# Fitting a nanobody to a putative uroporphyrin-III C-methyltransferase

How does a binder cover a hydrophobic patch while also accommodating the charged side chains around it? That is the problem posed by this site on a putative uroporphyrin-III C-methyltransferase from Pseudomonadota, where leucines, a proline and a phenylalanine lie alongside lysine, glutamate and arginine. All structures and binding effects described here are computed, and none has been measured.

Target sequence: MAPIALQRVYDVRAPFSPHTFLTDRLWPRGIAKARLEGVSWLKEVAPSTALRQAFHHAQLDWPAFVARYRDELAVNPRAWLPLVLLLRQGESLTLLYGSRDSQCNQAVALRDWLLEQLSAGE

Starting nanobody: EVQLVESGGGVVQPGGSLRLSCAASGFNFEEFLTAWYRQAAGIERELIASIFNPGLIVYVDSVKGRFTISRDNSENTMYLQMNSLRAEDTGLYYCARQPLGDRAKDYWGQGTLVTVSS

Folding the sequences together gives this model.
């Protein structure tokens, strides 16, 4: 059973489980807030503006983006520790993302990070 | 710009109750992950409870069933209702807005002291 699911925000609609999180720093263009009722907007865990812009403008490839995003997560555990706590308690998470790239987006990197933290403890 | 002010701490006997408040300015609680932390003497701050939205709240096991986190968005205030207090709950309690993936700013209040003693 996969404890963390990834879904593109444009491909889903209410109702949402209570463990559904929007992981973009910016609200998805064209999505009314009412459409995501029940989703927790966890912009605190998103890549910094500078990092997102560098990746968006192709100044970083995917591996370099992932490495820098992991550095940002490492110094900001307060943003993601409650997610790890939910996973330890046996809950599943759904992470929503806005990018059209289903393989190279911040939610992919965040899922991998959370699973690593889950197996490493706190 | 961003400020968090805790209040409601005090001295209570074991088994007693306290309600802590956190008034926020410069941001709306409903837009952010926010939490209560506590710090006992000589120990790092530890997470007590987080609130993502009214339908999703997370507690650490040591307070589950005794503490309740909530928000009043109209007053931009977060609360921690603490029941069945124990000596080990003694400490300085902080409210926090989780940092936005930005290394430059932590947003904590100054803390409010809770002492549980006979």
């Amino acid at each position: 059973m996969a404890p963390i699911a990834l879904q593109r925000v444009y491909d889903v609609r209410a109702p949402f489980s209570p463990h559904t999180f929007l992981t973009d720093r910016l609200w998805p263009r064209g999505i009314a807030k009412a459409r995501l009722e029940g989703v927790s907007w966890l912009k605190e865990v998103a890549p910094s503006t500078a990092l997102r812009q560098a990746f968006h403008h192709a100044q970083l490839d995917w591996p370099a983006f992932v490495a820098r995003y992991r550095d940002e997560l490492a110094v900001n555990p307060r943003a993601w520790l409650p997610l790890v706590l939910l996973l330890r308690q046996g809950e599943s998470l759904t992470l929503l993302y806005g990018s059209r790239d289903s393989q190279c987006n911040q939610a992919v990197a965040l899922r991998d990070w959370l699973l690593e933290q889950l197996s490493a403890g706190e | 710009e961003v400020q968090l002010v805790e209040s409601g701490g005090g001295v209570v006997q074991p088994g007693g109750s306290l309600r802590l408040s956190c008034a926020a300015s410069g941001f709306n609680f409903e837009e952010f992950l926010t939490a209560w932390y506590r710090q006992a003497a000589g120990i790092e701050r530890e997470l007590i409870a987080s609130i993502f939205n009214p339908g999703l709240i997370v507690y650490v096991d040591s307070v589950k069933g005794r503490f309740t986190i909530s928000r009043d968005n109209s007053e931009n205030t977060m609360y921690l209702q603490m029941n069945s207090l124990r000596a080990e709950d003694t400490g300085l309690y902080y409210c926090a807005r989780q940092p936005l993936g930005d290394r430059a700013k932590d947003y904590w209040g100054q803390g409010t002291l809770v002492t549980v003693s006979s």

Residues are numbered sequentially along each chain, not by an antibody scheme. In the starting model, the binder's CDR2 covers the hydrophobic patch around target P82, CDR1 lies against target L42 and E44, and CDR3 and the framework meet at target R78. Each step mutates the parent sequence, meaning the best binder so far.

Step 1. F52V and G55T in CDR2 come with R103N in CDR3, and the predicted interaction with the target suffers. In the parent, F52 nestles among target F21, L42, P82 and L83, R103 rests on target V75, and G55 has no lasting partner. The variant cannot be placed reliably, so its contacts are unknown. Valine may be too small to fill the phenylalanine's space, though any of the mutations could be responsible.

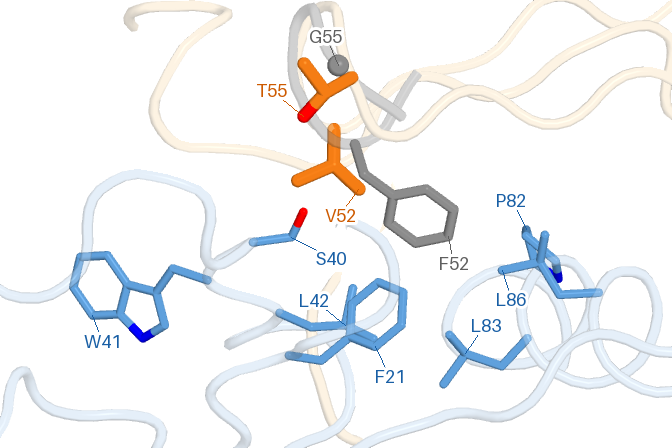
F52V and G55T, with the variant laid onto the earlier design's pose near target F21, L42, P82 and L83; old side chains are gray, new ones orange and target residues blue. Throughout, dashed lines are the polar contacts of just the one model drawn; only those that persist from model to model count as bonds in the text.

Step 2. With F32L in CDR1 and L100I and D106E in CDR3, the binder ends up with weaker predicted binding. Parent L100 lies against target K43 and E44, which F32 only brushes, and D106 forms a salt bridge with target R78. No dependable pose emerges for the variant. Each mutation preserves hydrophobicity or charge, so shape or reach may matter at one or more of these positions.

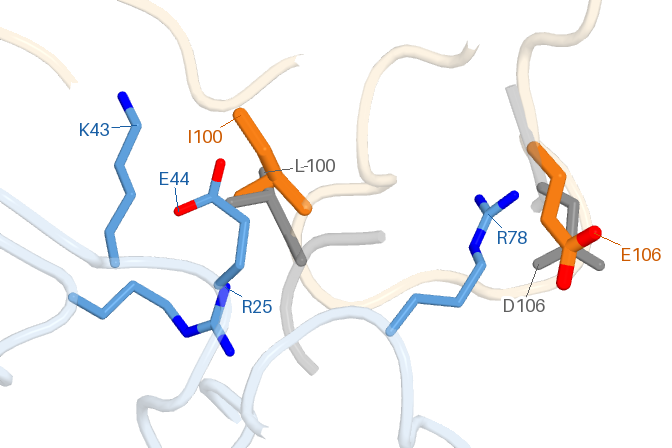
L100I and D106E, with target R25, K43, E44 and R78.

Step 3. It would seem that P54G in CDR2, with R103P and A104G in CDR3, leaves predicted affinity far higher. G54 grazes target V39 and S40, where proline made no steady contact. Position 103 gives up target V75, and 104 stays clear of the target. The gains appear elsewhere: binder E31 forms a backbone hydrogen bond to target K43, while binder L33 and F52 add packing against target E44 and L86, respectively. Glycine frees a backbone and proline restricts it, so the loops may settle differently, although no single mutation can be credited. This variant becomes the parent sequence.

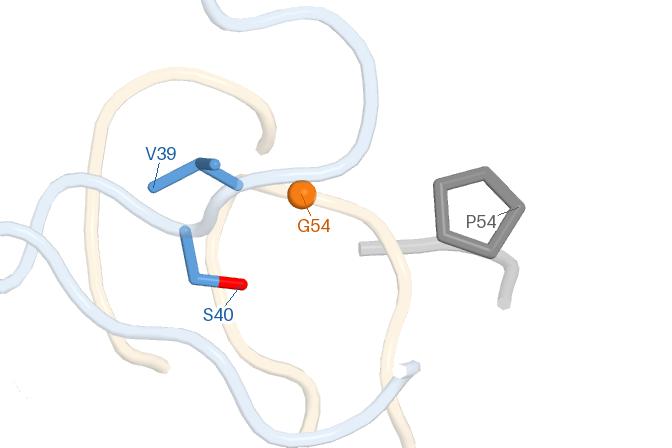
P54G beside target V39 and S40, with the old binder laid onto the new pose.

Step 4. With N53F in CDR2, predicted affinity sinks far below that of the parent sequence. Asparagine both touches target W41 and hydrogen-bonds to its backbone. Phenylalanine keeps the touch but cannot make the bond, and binder F32, L33 and F52 lose contact with target K43, P82 and L86, respectively. The small polar side chain likely helps position the surrounding interface.

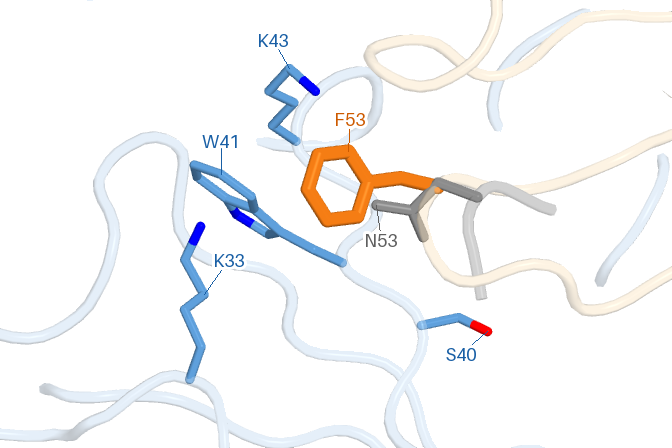
N53F, with target K33, S40, W41 and K43.

Step 5. All told, the variant carrying E31D and F32Y in CDR1 and P99D in CDR3 is predicted to bind much like its parent. Positions 31 and 32 keep their contacts with target K43, while D99 loses proline's faint contact with target E44, N76 and R78. Nearby, binder Q98 loosens its hold on target R78 but bonds to the backbone of target E44, and the backbone of binder L100 bonds to target R25. These exchanges may cancel, and the mutations are not kept.

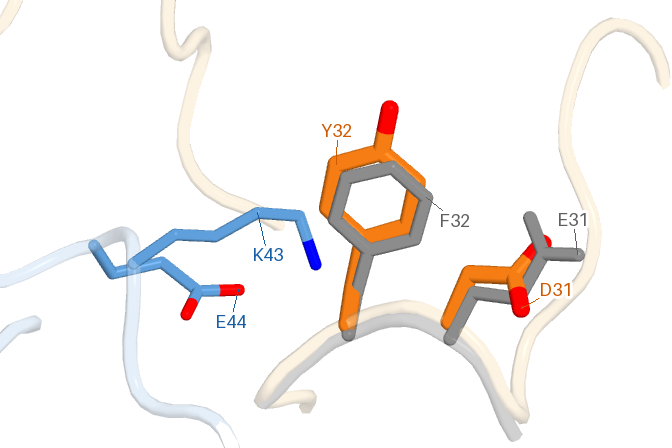
F32Y and E31D, with target K43 and E44.

Step 6. When CDR2 takes S50M, L56Y and Y59H, the modelled interaction suffers badly. Position 50 still meets target P82. Y56 keeps target H19 but trades F21 for P18 and L86, and H59 lacks the earlier backbone hydrogen bond to target Q89. CDR1 also loses contacts with target K43 and L42, suggesting that extra bulk in one loop can unseat another.

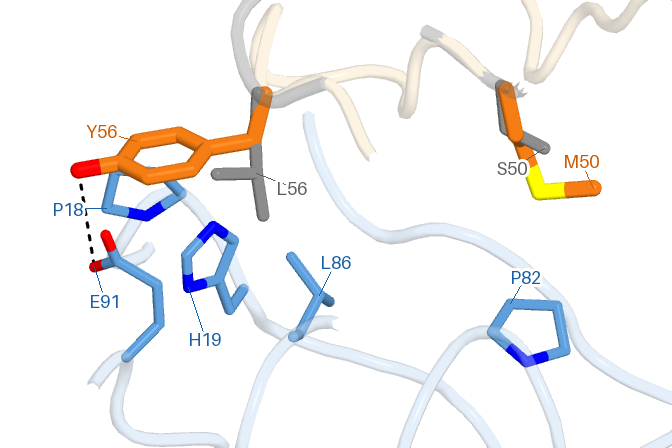
L56Y and S50M near target P18, H19, P82 and L86, with the old binder laid onto the new pose.

Step 7. As for L33H, S50W and P99T, one in each CDR, the binder is predicted to end up binding far worse. Parent L33 fits against target L42, E44, A79 and P82 and bonds to E44 through its own backbone, whereas histidine only skims the surface. W50 still touches target P82 and T99 gains a backbone bond to target R78, but CDR1 loses its contacts with target K43. Lost leucine packing and crowding by tryptophan are both plausible causes.

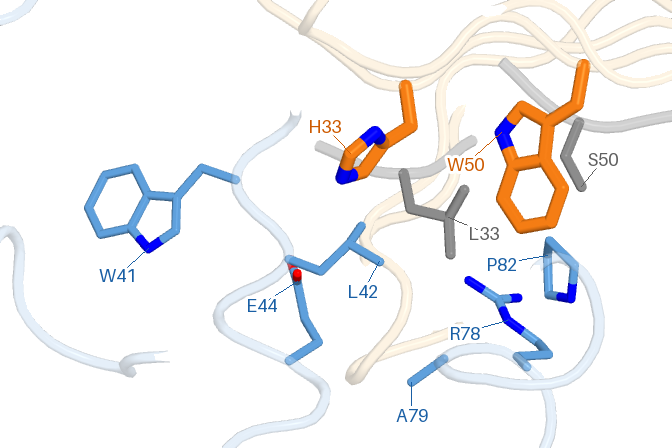
L33H and S50W, with target W41, L42, E44, R78, A79 and P82.

Step 8. E31D alone, in CDR1, would seem to leave predicted affinity about where it was. The hydrogen bond to target K43 survives. It comes from the binder's backbone, which probably explains why shortening the acidic side chain matters so little. The parent keeps E31.

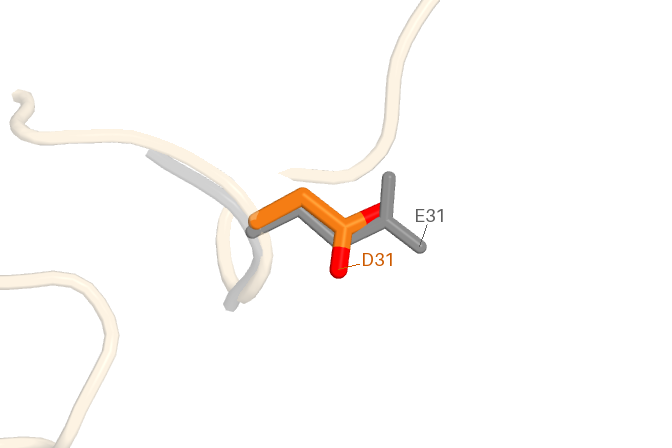
E31D, with no target residue close enough to be drawn.

Step 9. With G54D in CDR2 and L100E and Y107R in CDR3, expected affinity falls far below the parent's. Beforehand, G54 grazes target V39 and S40, L100 leans on target K43 and E44, and Y107 just reaches target R78. The variant has no trustworthy pose to explain the loss. One possibility is repulsion, since the mutations could put an acid near target E44 and an arginine near target R78.

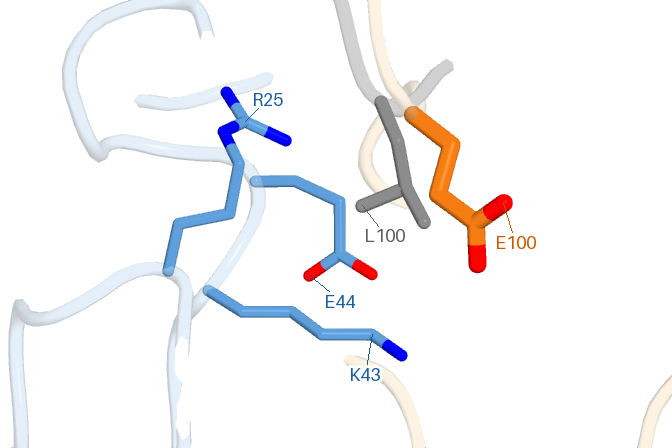
L100E, with target R25, K43 and E44.

Step 10. All told, the Q98P variant, altered in CDR3, is predicted to bind more strongly. Glutamine's hydrogen bonds to target R78 disappear, and the proline ring sits against target E44, R78 and A79. Binder F32 gains contact with target E44 and framework L47 with target L81, while some other packing is lost. A snug fit and a stiffer loop may be worth more here than hydrogen bonds that water could also supply. Q98P joins the parent sequence.

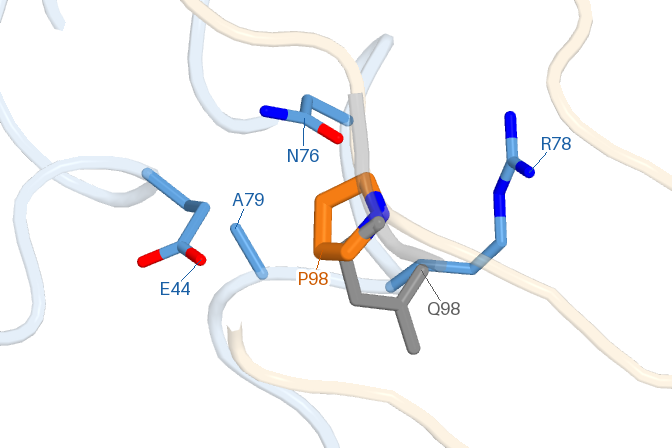
Q98P, with target E44, N76, R78 and A79.

Step 11. With L33R in CDR1, the predicted interaction suffers greatly. Arginine makes an attractive-looking salt bridge with target E44 and a hydrogen bond to the backbone of target R78. However, it gives up leucine's packing against target L42 and A79 and the backbone bond to E44, and binder E31 loses its bond to target K43. The new charge pair apparently cannot repay the loss of fit.

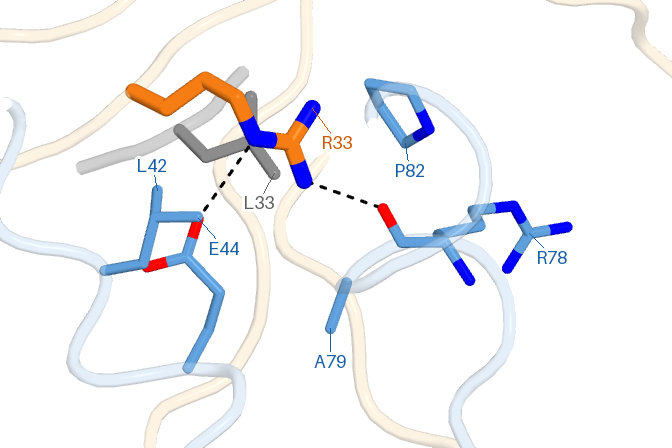
L33R, with target L42, E44, R78, A79 and P82.

Step 12. As for L33D, the binder ends up binding worse in the prediction. Aspartate retains contact with target L42 and the backbone bond to target E44, but it loses target A79 and P82 and brings a negative charge close to that glutamate. Since both charges fare worse than leucine, position 33 seems to need hydrophobic fit more than a charge partner.

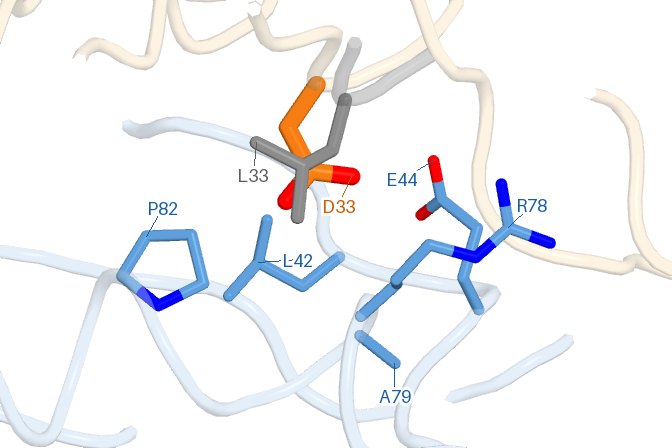
L33D, with target L42, E44, R78, A79 and P82.

Step 13. It would seem that S50L in CDR2, with A96G and R97K in CDR3, leaves computed affinity lower. The mutated residues' contacts do not explain why: position 50 still meets target P82, and 96 and 97 engage target R78 as before. Framework L47, however, loses target L81 and P82, and binder F32 loses target E44. A larger residue at 50 may hold the surfaces apart, consistent with steps 6 and 7, although none of these steps isolates it.

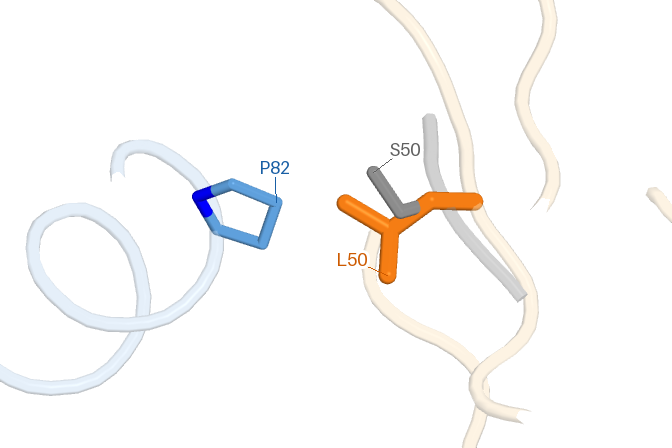
S50L beside target P82.

Step 14. The predicted affinity of the F32Y variant stays roughly level with the parent's. This CDR1 ring still rests on target K43 but leaves target E44, while binder P99 gains a backbone bond to target N76 and CDR2 adds some packing. Either aromatic residue appears acceptable, and the parent keeps F32.

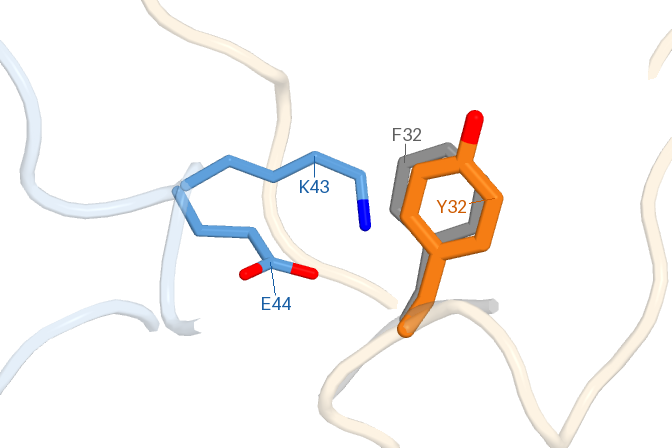
F32Y, with target K43 and E44.

Step 15. All told, the variant with L56K and V58A in CDR2 and L100D in CDR3 is predicted to bind far more weakly. K56 keeps target H19 but loses F21, and A58 meets target L85 and L86 with a smaller side chain. D100 keeps the backbone bond to target R25 but no longer lies against target K43, and framework D61 loses its bond to target Q89. Thinner coverage of the hydrophobic patch is a plausible cause.

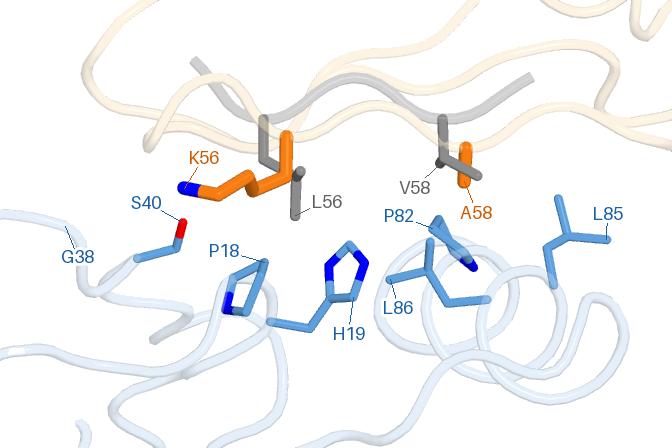
L56K and V58A, with target P18, H19, P82, L85 and L86.

Step 16. With F32Y, L56S and L100D, one in each CDR, the predicted interaction is essentially unaffected. S56 replaces leucine's packing with a hydrogen bond to target H19, Y32 only brushes target E44, and D100 again keeps its bond to target R25. L100D is thus tolerable in this company, which points toward L56K or V58A as the trouble in step 15. The parent sequence is unchanged.

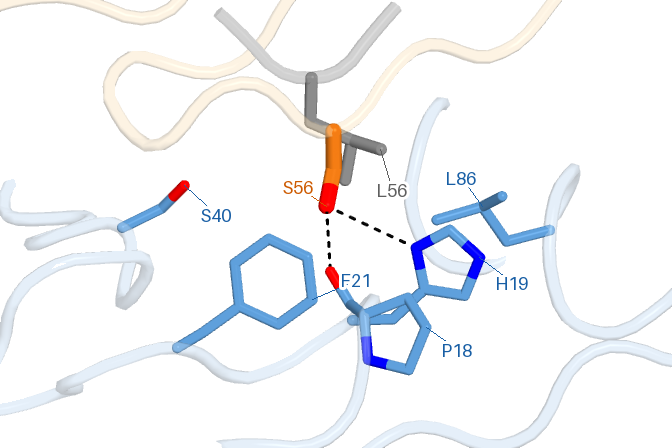
L56S, with target P18, H19, F21, S40 and L86.

Step 17. With F52M in CDR2 and L100F and D106L in CDR3, expected affinity drops far below the parent's. Parent F52 contacts target F21, S40, L42, P82 and L83, L100 engages target R25 and K43, and D106 only grazes target R78. The variant's pose is too uncertain to interpret. Flexible methionine may be a poor substitute for the ring, but as in step 1, the accompanying mutations could share the blame.

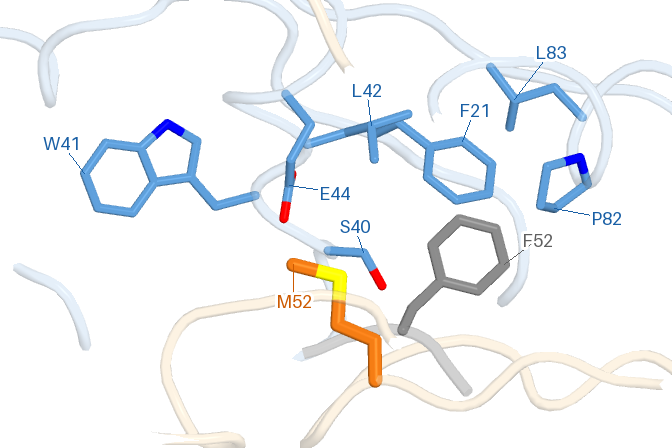
F52M, with the variant laid onto the earlier design's pose near target F21, S40, L42, P82 and L83.

The best design is the one from step 10, carrying P54G, Q98P, R103P and A104G. It is predicted to bind far better than the starting nanobody, and its interface is modelled with confidence.

Final sequence: EVQLVESGGGVVQPGGSLRLSCAASGFNFEEFLTAWYRQAAGIERELIASIFNGGLIVYVDSVKGRFTISRDNSENTMYLQMNSLRAEDTGLYYCARPPLGDPGKDYWGQGTLVTVSS

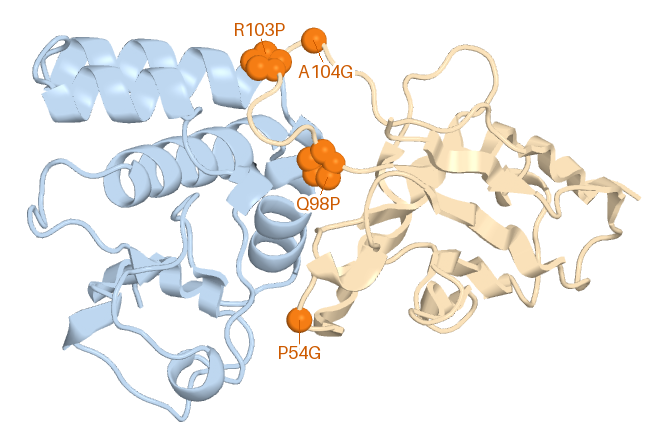
The whole final complex, with the target pale blue, the binder pale orange and the side chains that differ from the start as orange spheres.

What, then, does this target want from a binder? The predictions favor a hydrophobic center, with binder L33 and F52 over target L42 and P82, extended by binder V58 against target L85 and L86. The evidence for leucine at 33 is direct, whereas that for F52 and V58 comes from combined mutations. Around this center, they favor asparagine at binder position 53 to bond with the backbone of target W41, proline at 98 to fit against target E44, R78 and A79, and probably a small residue at 50. Binder G54, P103 and G104 are favored as a set, perhaps for the loop shapes they allow.

The edges look more forgiving: the binder accepts either acid at 31, phenylalanine or tyrosine at 32, and, in one combination, serine at 56 with aspartate at 100. The predictions argue against charge at 33 and phenylalanine at 53 and, less directly, against enlarging 50 or removing the ring at 52. Above all, they favor preserving close packing and backbone hydrogen bonds over adding a salt bridge that disturbs them.